# Side-chain substitutions in a minibinder against RNF181

This site on the E3 ubiquitin-protein ligase RNF181 from Hydroidolina poses a problem of mixed chemistry. Aromatic and aliphatic side chains lie among hydroxyls, carboxylates and exposed backbone, so a binder must cover nonpolar surface while satisfying the polar groups beside it. All structures and outcomes here are computational predictions, untested by experiment.

Target sequence: MSTQSNNVESWDSLEIARIFLATFQMSEELESSLQGKIKNPPASKQFLANLSTVCRKSESCPICLKVFEEKSLVKELPKCKHSFHATCILPWLYKTNTCPMCRYEYPTDDFEYEEKRRLKEKESQREEMLEELHNSMFS

Starting binder sequence: SEREEAAREFEADMEAMEKIIEEARKSPDGKLTKSQIKRYRKHSRRIPKLFRKGLLSKKMQLKFAAANIRYNAILLN

Predicted complex (target, then binder):
């Protein structure tokens, strides 16, 4: 029995289901009057310029459903590892800093947005640190 | 069969959604009207119900996602 083979099959189904649900959920968020102007800014110029080009075969772009060809320009997002044709993902990232498949957020040039994200992450880390200190004092 | 009925329902809803996307793409300002948003939502909300019943193939799920990505791009305009 091969768990690696089963994990790959399960990942394809889970990834597709995540895309299915994420894109539908994003539609609902954008349709509200407050969410009709997306709160996520475009991805940063530097992120876009440095986005990895990769070689992919036997896979399909999740946006257009076409198989990646040998000469296709394919971009891979660095954290979630989702891949798309350059012609599919670059117009999206020029409008919002999220992965269309999983909504992972990438860097932006919006200082105010990035400061809010930084503060939120610092608060989460402080809460985790205090919880760990509390647990170690009583273990 | 339930699977065949779901496929017919899926295709009908997808056709309606794709028509709305095309209408907006061809419009002078490239935007969706409130009526088009309401109609798109009416059709799109039925498809997750079929998913929860296990009635959508992987290909159908990706087709729905692709339509939503294009629709969302129009909403971002």

The 77-residue binder faces the target with helices 2 and 3. Substitutions always refer to the binder, and target residues are identified as such. Each variant is built from and compared with the reference, the best design so far.

## 1. L75A

With L75A, in helix 3, predicted binding stays about level. Alanine still reaches target L30, which may explain the tolerance, although the side-chain hydrogen bonds from Y71 to target E31 and from N72 to target S27 disappear. The starting design remains the reference.

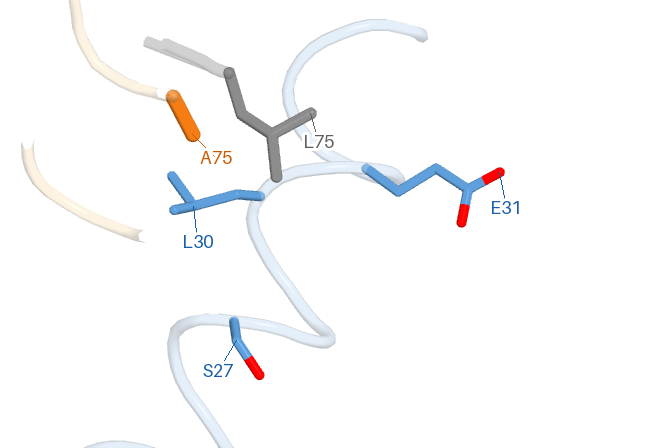
L75A beside target S27, L30 and E31, with the old side chain gray, the new one orange and target residues blue, as in all close-ups. In every panel, a dashed line is a polar contact in that particular model; the text follows the consensus of the predictions, so the two can differ.

## 2. A66S

If A66S is made in helix 3, the binder is predicted to bind better. Alanine grazes target I63, while serine grazes target P62 and L65, and R70 now lies against target I63. A small hydroxyl may suit this loop, but such light contacts do not clearly explain the gain. This variant becomes the reference.

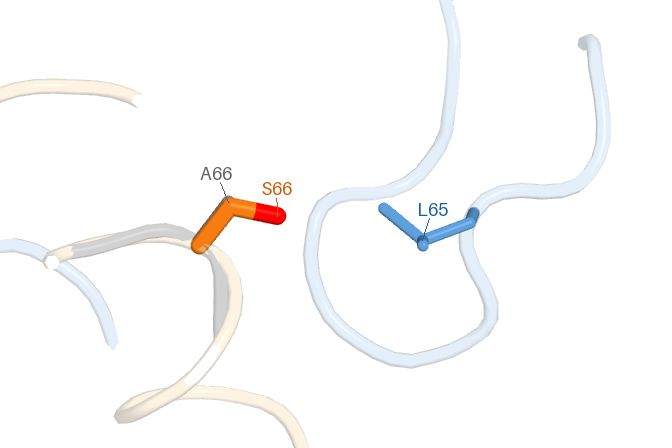
A66S near target L65, with the old binder laid onto the new pose.

## 3. F51Q, S66P, N68D, N72Q

Together, F51Q in helix 2 and S66P, N68D and N72Q in helix 3 greatly destabilize the modelled complex. No reliable pose emerges. In the reference, F51 covers target A17 and F20, N68 meets target T23, and N72 hydrogen-bonds to target S27 and the T23 backbone. Proline may disrupt helix 3, but no substitution is isolated, and none is kept.

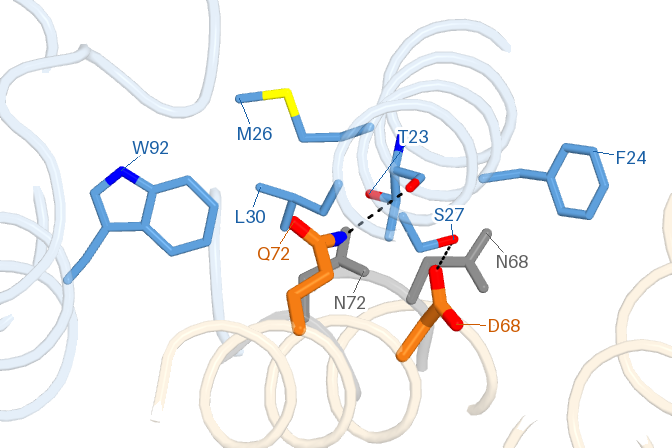
N72Q and N68D with target T23, F24, M26, S27, L30 and W92.

## 4. I47Y, A65W, R70L, N72F

In the presence of I47Y in helix 2 and A65W, R70L and N72F in helix 3, predicted binding is greatly diminished. Placement is again uncertain. Aromatic rings replace smaller side chains facing target F20 (I47), I19 (A65) and S27 (N72), while leucine replaces the arginine beside target I63. Crowding is plausible, and phenylalanine cannot supply asparagine's hydrogen bonds. The reference stands.

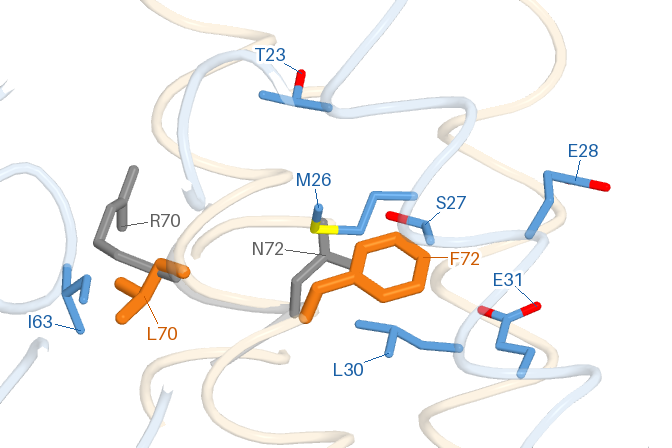
N72F and R70L near target T23, S27, L30 and I63, with the variant laid onto the earlier design's pose.

## 5. N68S, N72D

The helix 3 pair N68S and N72D is predicted to bind far more loosely than the reference. S68 only brushes target T23, which asparagine contacted steadily. D72 keeps the hydrogen bond to target S27 but loses target M26 and the bond to the T23 backbone, consistent with a carboxylate lacking the amide's donor. R45 and F64 also leave target F24. The pair is discarded.

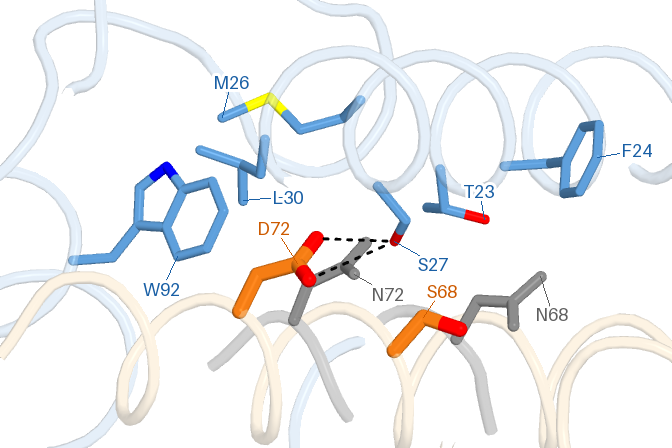
N72D and N68S with target T23, F24, M26, S27, L30 and W92.

## 6. S44R

Upon S44R, in helix 2, the complex is expected to form about as readily. Serine scarcely reaches target F24, whereas arginine lies against the ring and forms a salt bridge with target E31. R45 loses F24, however, so one arginine may simply be replacing another. The reference is unchanged.

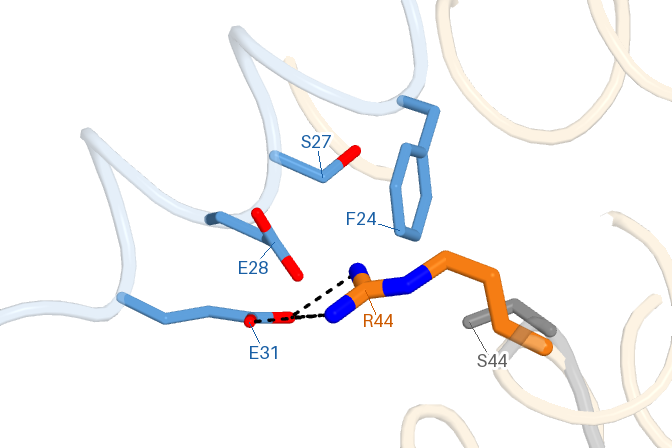
S44R with target F24, S27, E28 and E31.

## 7. S44R, F51H, N68S, A73M

With S44R and F51H in helix 2 and N68S and A73M in helix 3, predicted binding goes up. R44 again engages target F24 and E31. H51 keeps a ring against target F20 but loses target A17, while S68 and M73 preserve their predecessors' contacts with target T23 and W92, respectively.

R70 and N72 gain hydrogen bonds to the backbone of target I63 and S27, respectively, suggesting that helix 3 seats better. No single substitution can be credited, and all four enter the new reference.

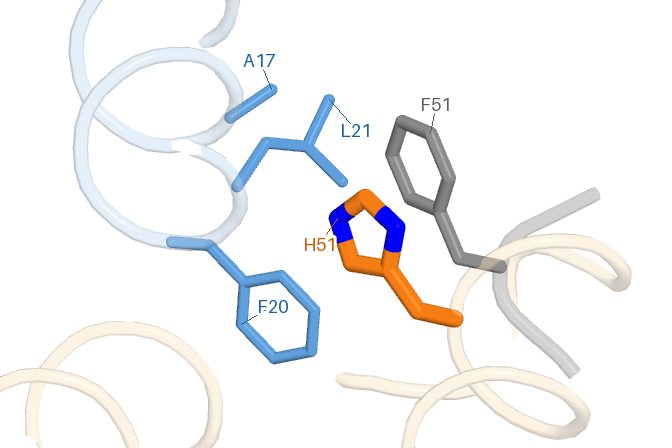
F51H beside target A17, F20 and L21.

## 8. N72D

If N72D is made now, the binder is expected to bind about equally well. Aspartate keeps target S27, L30 and W92 but gives up target M26 and the backbone hydrogen bonds. The same S68 and D72 pairing fares badly in variant 5, so its cost apparently depends on the surrounding sequence, perhaps on the added support from R44 or R70. N72 is retained.

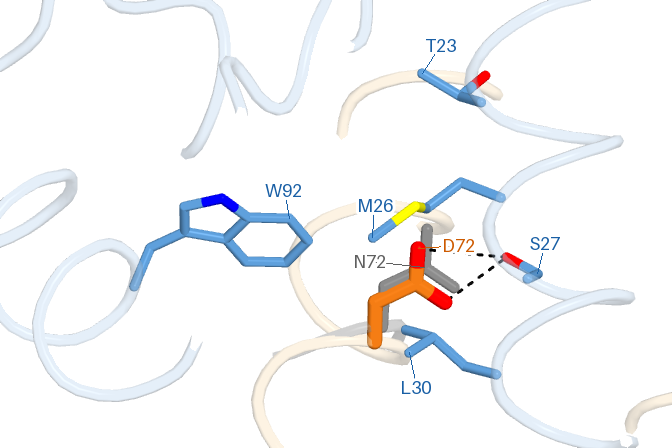
N72D among target T23, M26, S27, L30 and W92.

## 9. I47M, K59R, F64Y, I69V

Combining I47M in helix 2 with K59R, F64Y and I69V in helix 3 destabilizes the modelled complex. M47 largely withdraws from target F20, and the shorter V69 keeps target I63 and P100 but loses T23 and W92. Y64 preserves contact with target F20 and F24, while R59, replacing an unengaged lysine, skims target V8. N72 loses its backbone hydrogen bonds. Looser packing may be responsible, and the set is dropped.

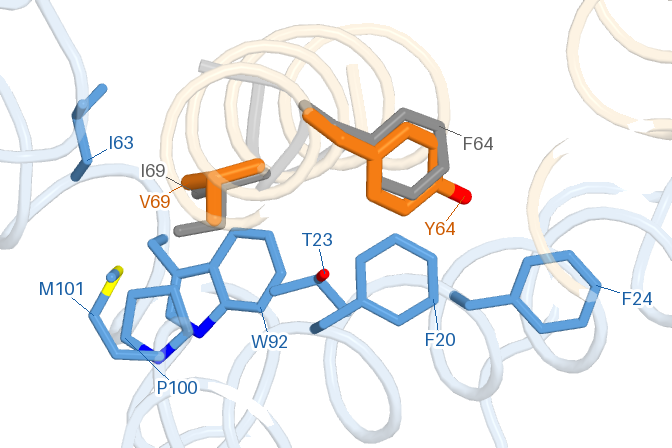
I69V and F64Y with target F20, T23, F24, I63, W92 and P100.

## 10. K58R

In the presence of K58R, in helix 3, predicted binding appears unaffected. Arginine loses target S13 but preserves the hydrogen bond to the target W11 backbone and the contact with target I16. Either long, basic side chain seems adequate, and K58 stays.

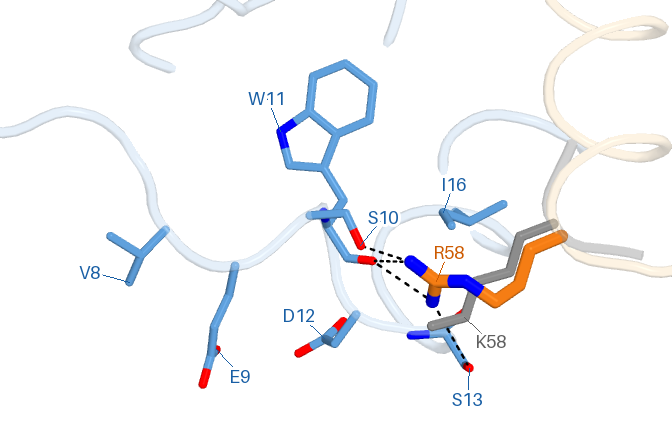
K58R near target V8, W11, S13 and I16.

## 11. K59R, N72D

The helix 3 pair K59R and N72D is probably indistinguishable from the reference in predicted affinity. Unlike lysine, R59 approaches target S5, V8 and E9, but only marginally. D72 behaves as in variant 8, so the arginine appears to add little. Neither is adopted.

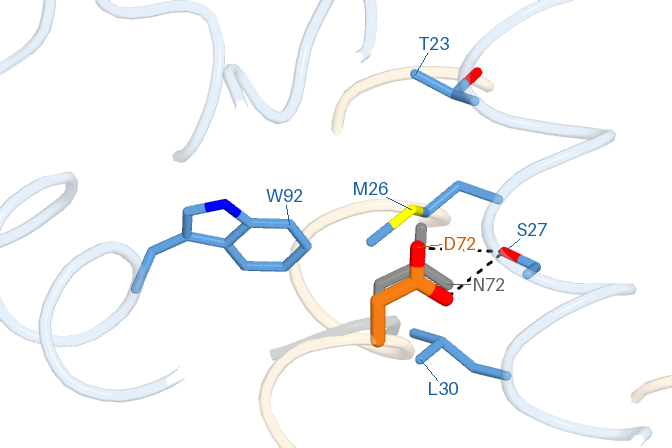
N72D with target T23, M26, S27, L30 and W92.

## 12. P48L, R70E

Upon P48L in helix 2 and R70E in helix 3, the complex is expected to form less readily. Leucine adds target F20 to proline's contact with F24, but I47 loses target F20 and F64 loses target F24, suggesting displacement of neighbors. Glutamate cannot donate arginine's hydrogen bond to the target I63 backbone and makes no lasting contact. Either change could contribute, and both are set aside.

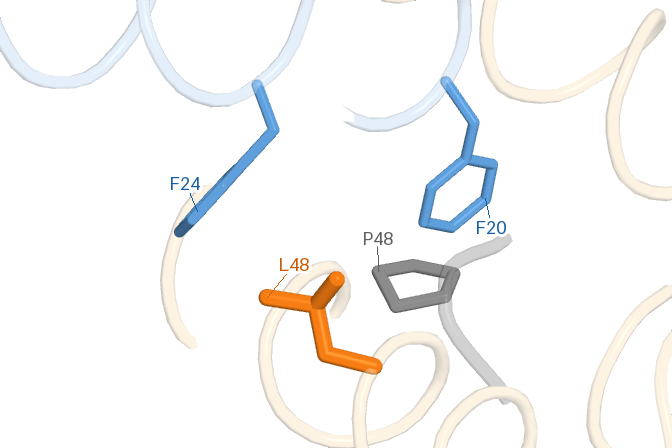
P48L against target F20 and F24.

## 13. I37T, I69V

With I37T in helix 2 and I69V in helix 3, predicted binding stays about the same. Threonine gives up a marginal contact with target E31, and V69 again keeps target I63 and P100 while losing T23 and W92. Valine is therefore unlikely to explain variant 9 alone, which points toward I47M, F64Y or the combination. The reference holds.

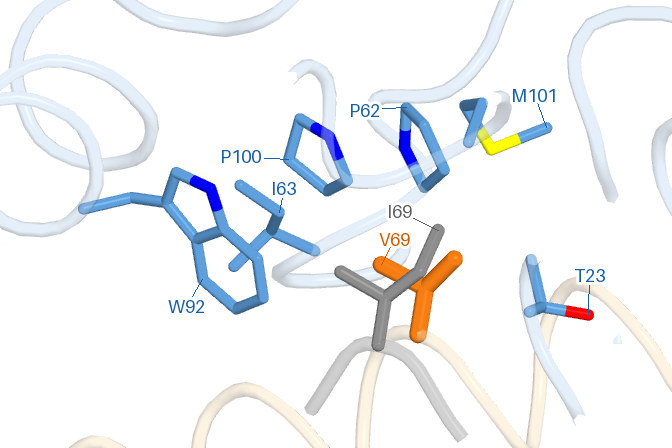
I69V near target T23, I63, W92 and P100.

## 14. M73A

If M73A is made in helix 3, the binder is predicted to bind about as well. Alanine still touches target W92, although S66 loses target L65 and R70 loses its backbone hydrogen bond. Neither methionine's length nor that bond seems essential to the gain in variant 7. M73 remains in the reference.

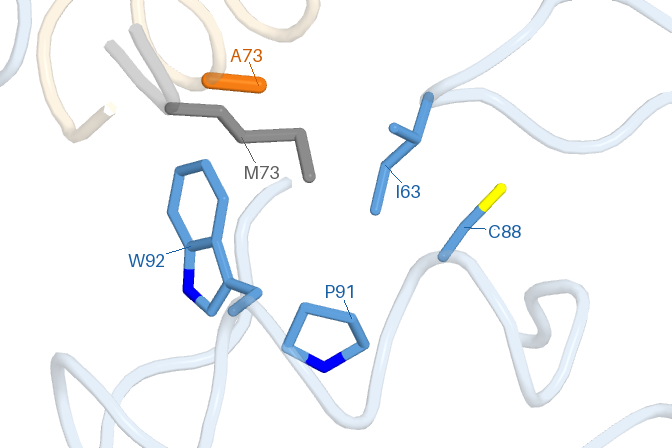
M73A beside target I63, C88, P91 and W92.

## 15. Q61S, A65V

Together, Q61S and A65V in helix 3 stabilize the modelled complex. Serine relinquishes most of glutamine's contact with target I16 and F20, while valine meets target I19 where alanine met target T23. A compact branched side chain may fit this hydrophobic surface better, with serine perhaps making room, but their effects are not separated. Both are carried into the new reference.

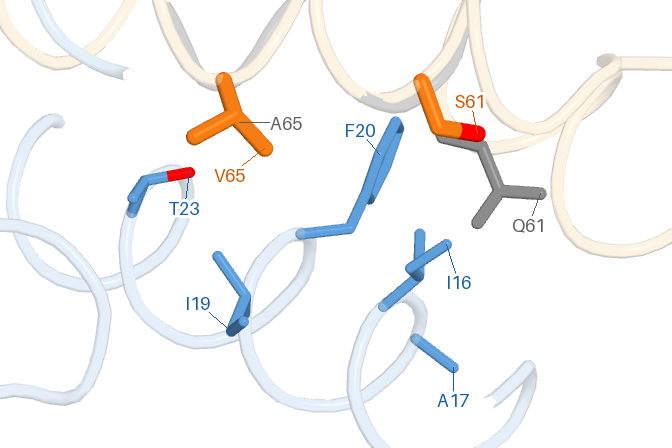
A65V and Q61S with target I16, A17, I19, F20 and T23.

## 16. P48W, L62A, K63E, Y71W

In the presence of P48W in helix 2 and L62A, K63E and Y71W in helix 3, predicted binding is greatly diminished. W48 spreads from target F24 onto F20 and L21, but F64 loses target F24, as it does alongside P48L. A62 keeps target V8 and W11 but loses L65, which position 63 only skims with either charge. W71 loses tyrosine's contact with target S27 and its hydrogen bond to target E31. These losses plausibly outweigh the added surface, and the reference stands.

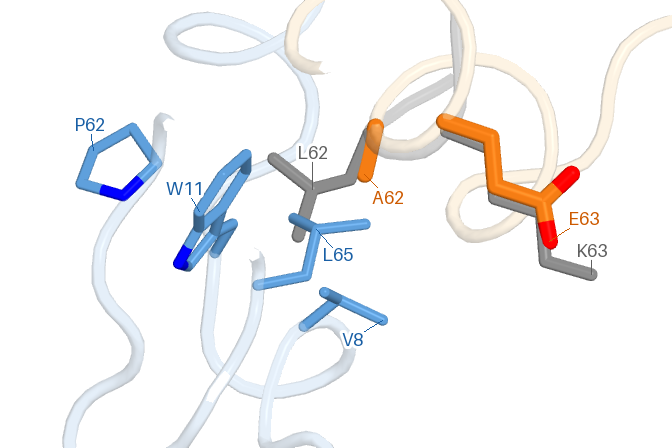
L62A and K63E near target V8, W11, P62 and L65.

## 17. N72I

N72I, in helix 3, is predicted to bind more loosely than the reference. Isoleucine fills the same space among target T23, M26, S27, L30 and W92, but its side chain cannot hydrogen-bond. N77 also loses its bond to target K95. Since aspartate can be tolerated here, the likely requirement is a polar partner for target S27. N72 is kept.

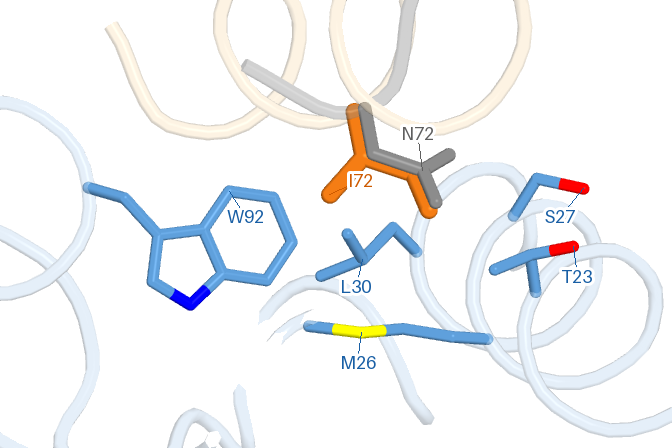
N72I among target T23, M26, S27, L30 and W92.

## Final design

Variant 15 is the best overall and is predicted to bind far better than the start, with a confidently modelled interface. It carries S44R, F51H, Q61S, A65V, A66S, N68S and A73M.

Final binder sequence: SEREEAAREFEADMEAMEKIIEEARKSPDGKLTKSQIKRYRKHRRRIPKLHRKGLLSKKMSLKFVSASIRYNMILLN

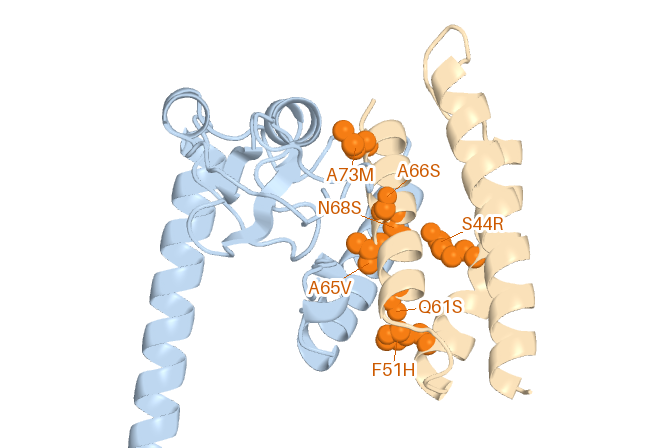
The final complex, with the target pale blue, the binder pale orange and side chains that differ from the start as orange spheres.

## What the target wants from a binder

The predictions favor closely fitted hydrophobic cover: I47, P48, L56, F64 and a ring at 51 around target F20 and F24, valine at 65 against target I19, and L62 against target V8, W11 and L65. A branched aliphatic residue at 69 meets target I63 and P100, and L76 covers target L30 and W92.

Polar contacts complete the modelled interface. Position 72 favors a short hydrogen-bonding side chain for target S27, most consistently asparagine. R41, R44 and Y71 engage target E31, S66 and R70 bond to the target I63 backbone, and lysine or arginine at 58 reaches the target W11 backbone. Positions 37, 59, 73 and 75 appear permissive.

The clearest thing to avoid is a nonpolar residue at 72. Larger residues at 48, tryptophan at 65 or 71, proline at 66 and glutamate at 70 are also suspect, although each appears only in combinations predicted to weaken binding.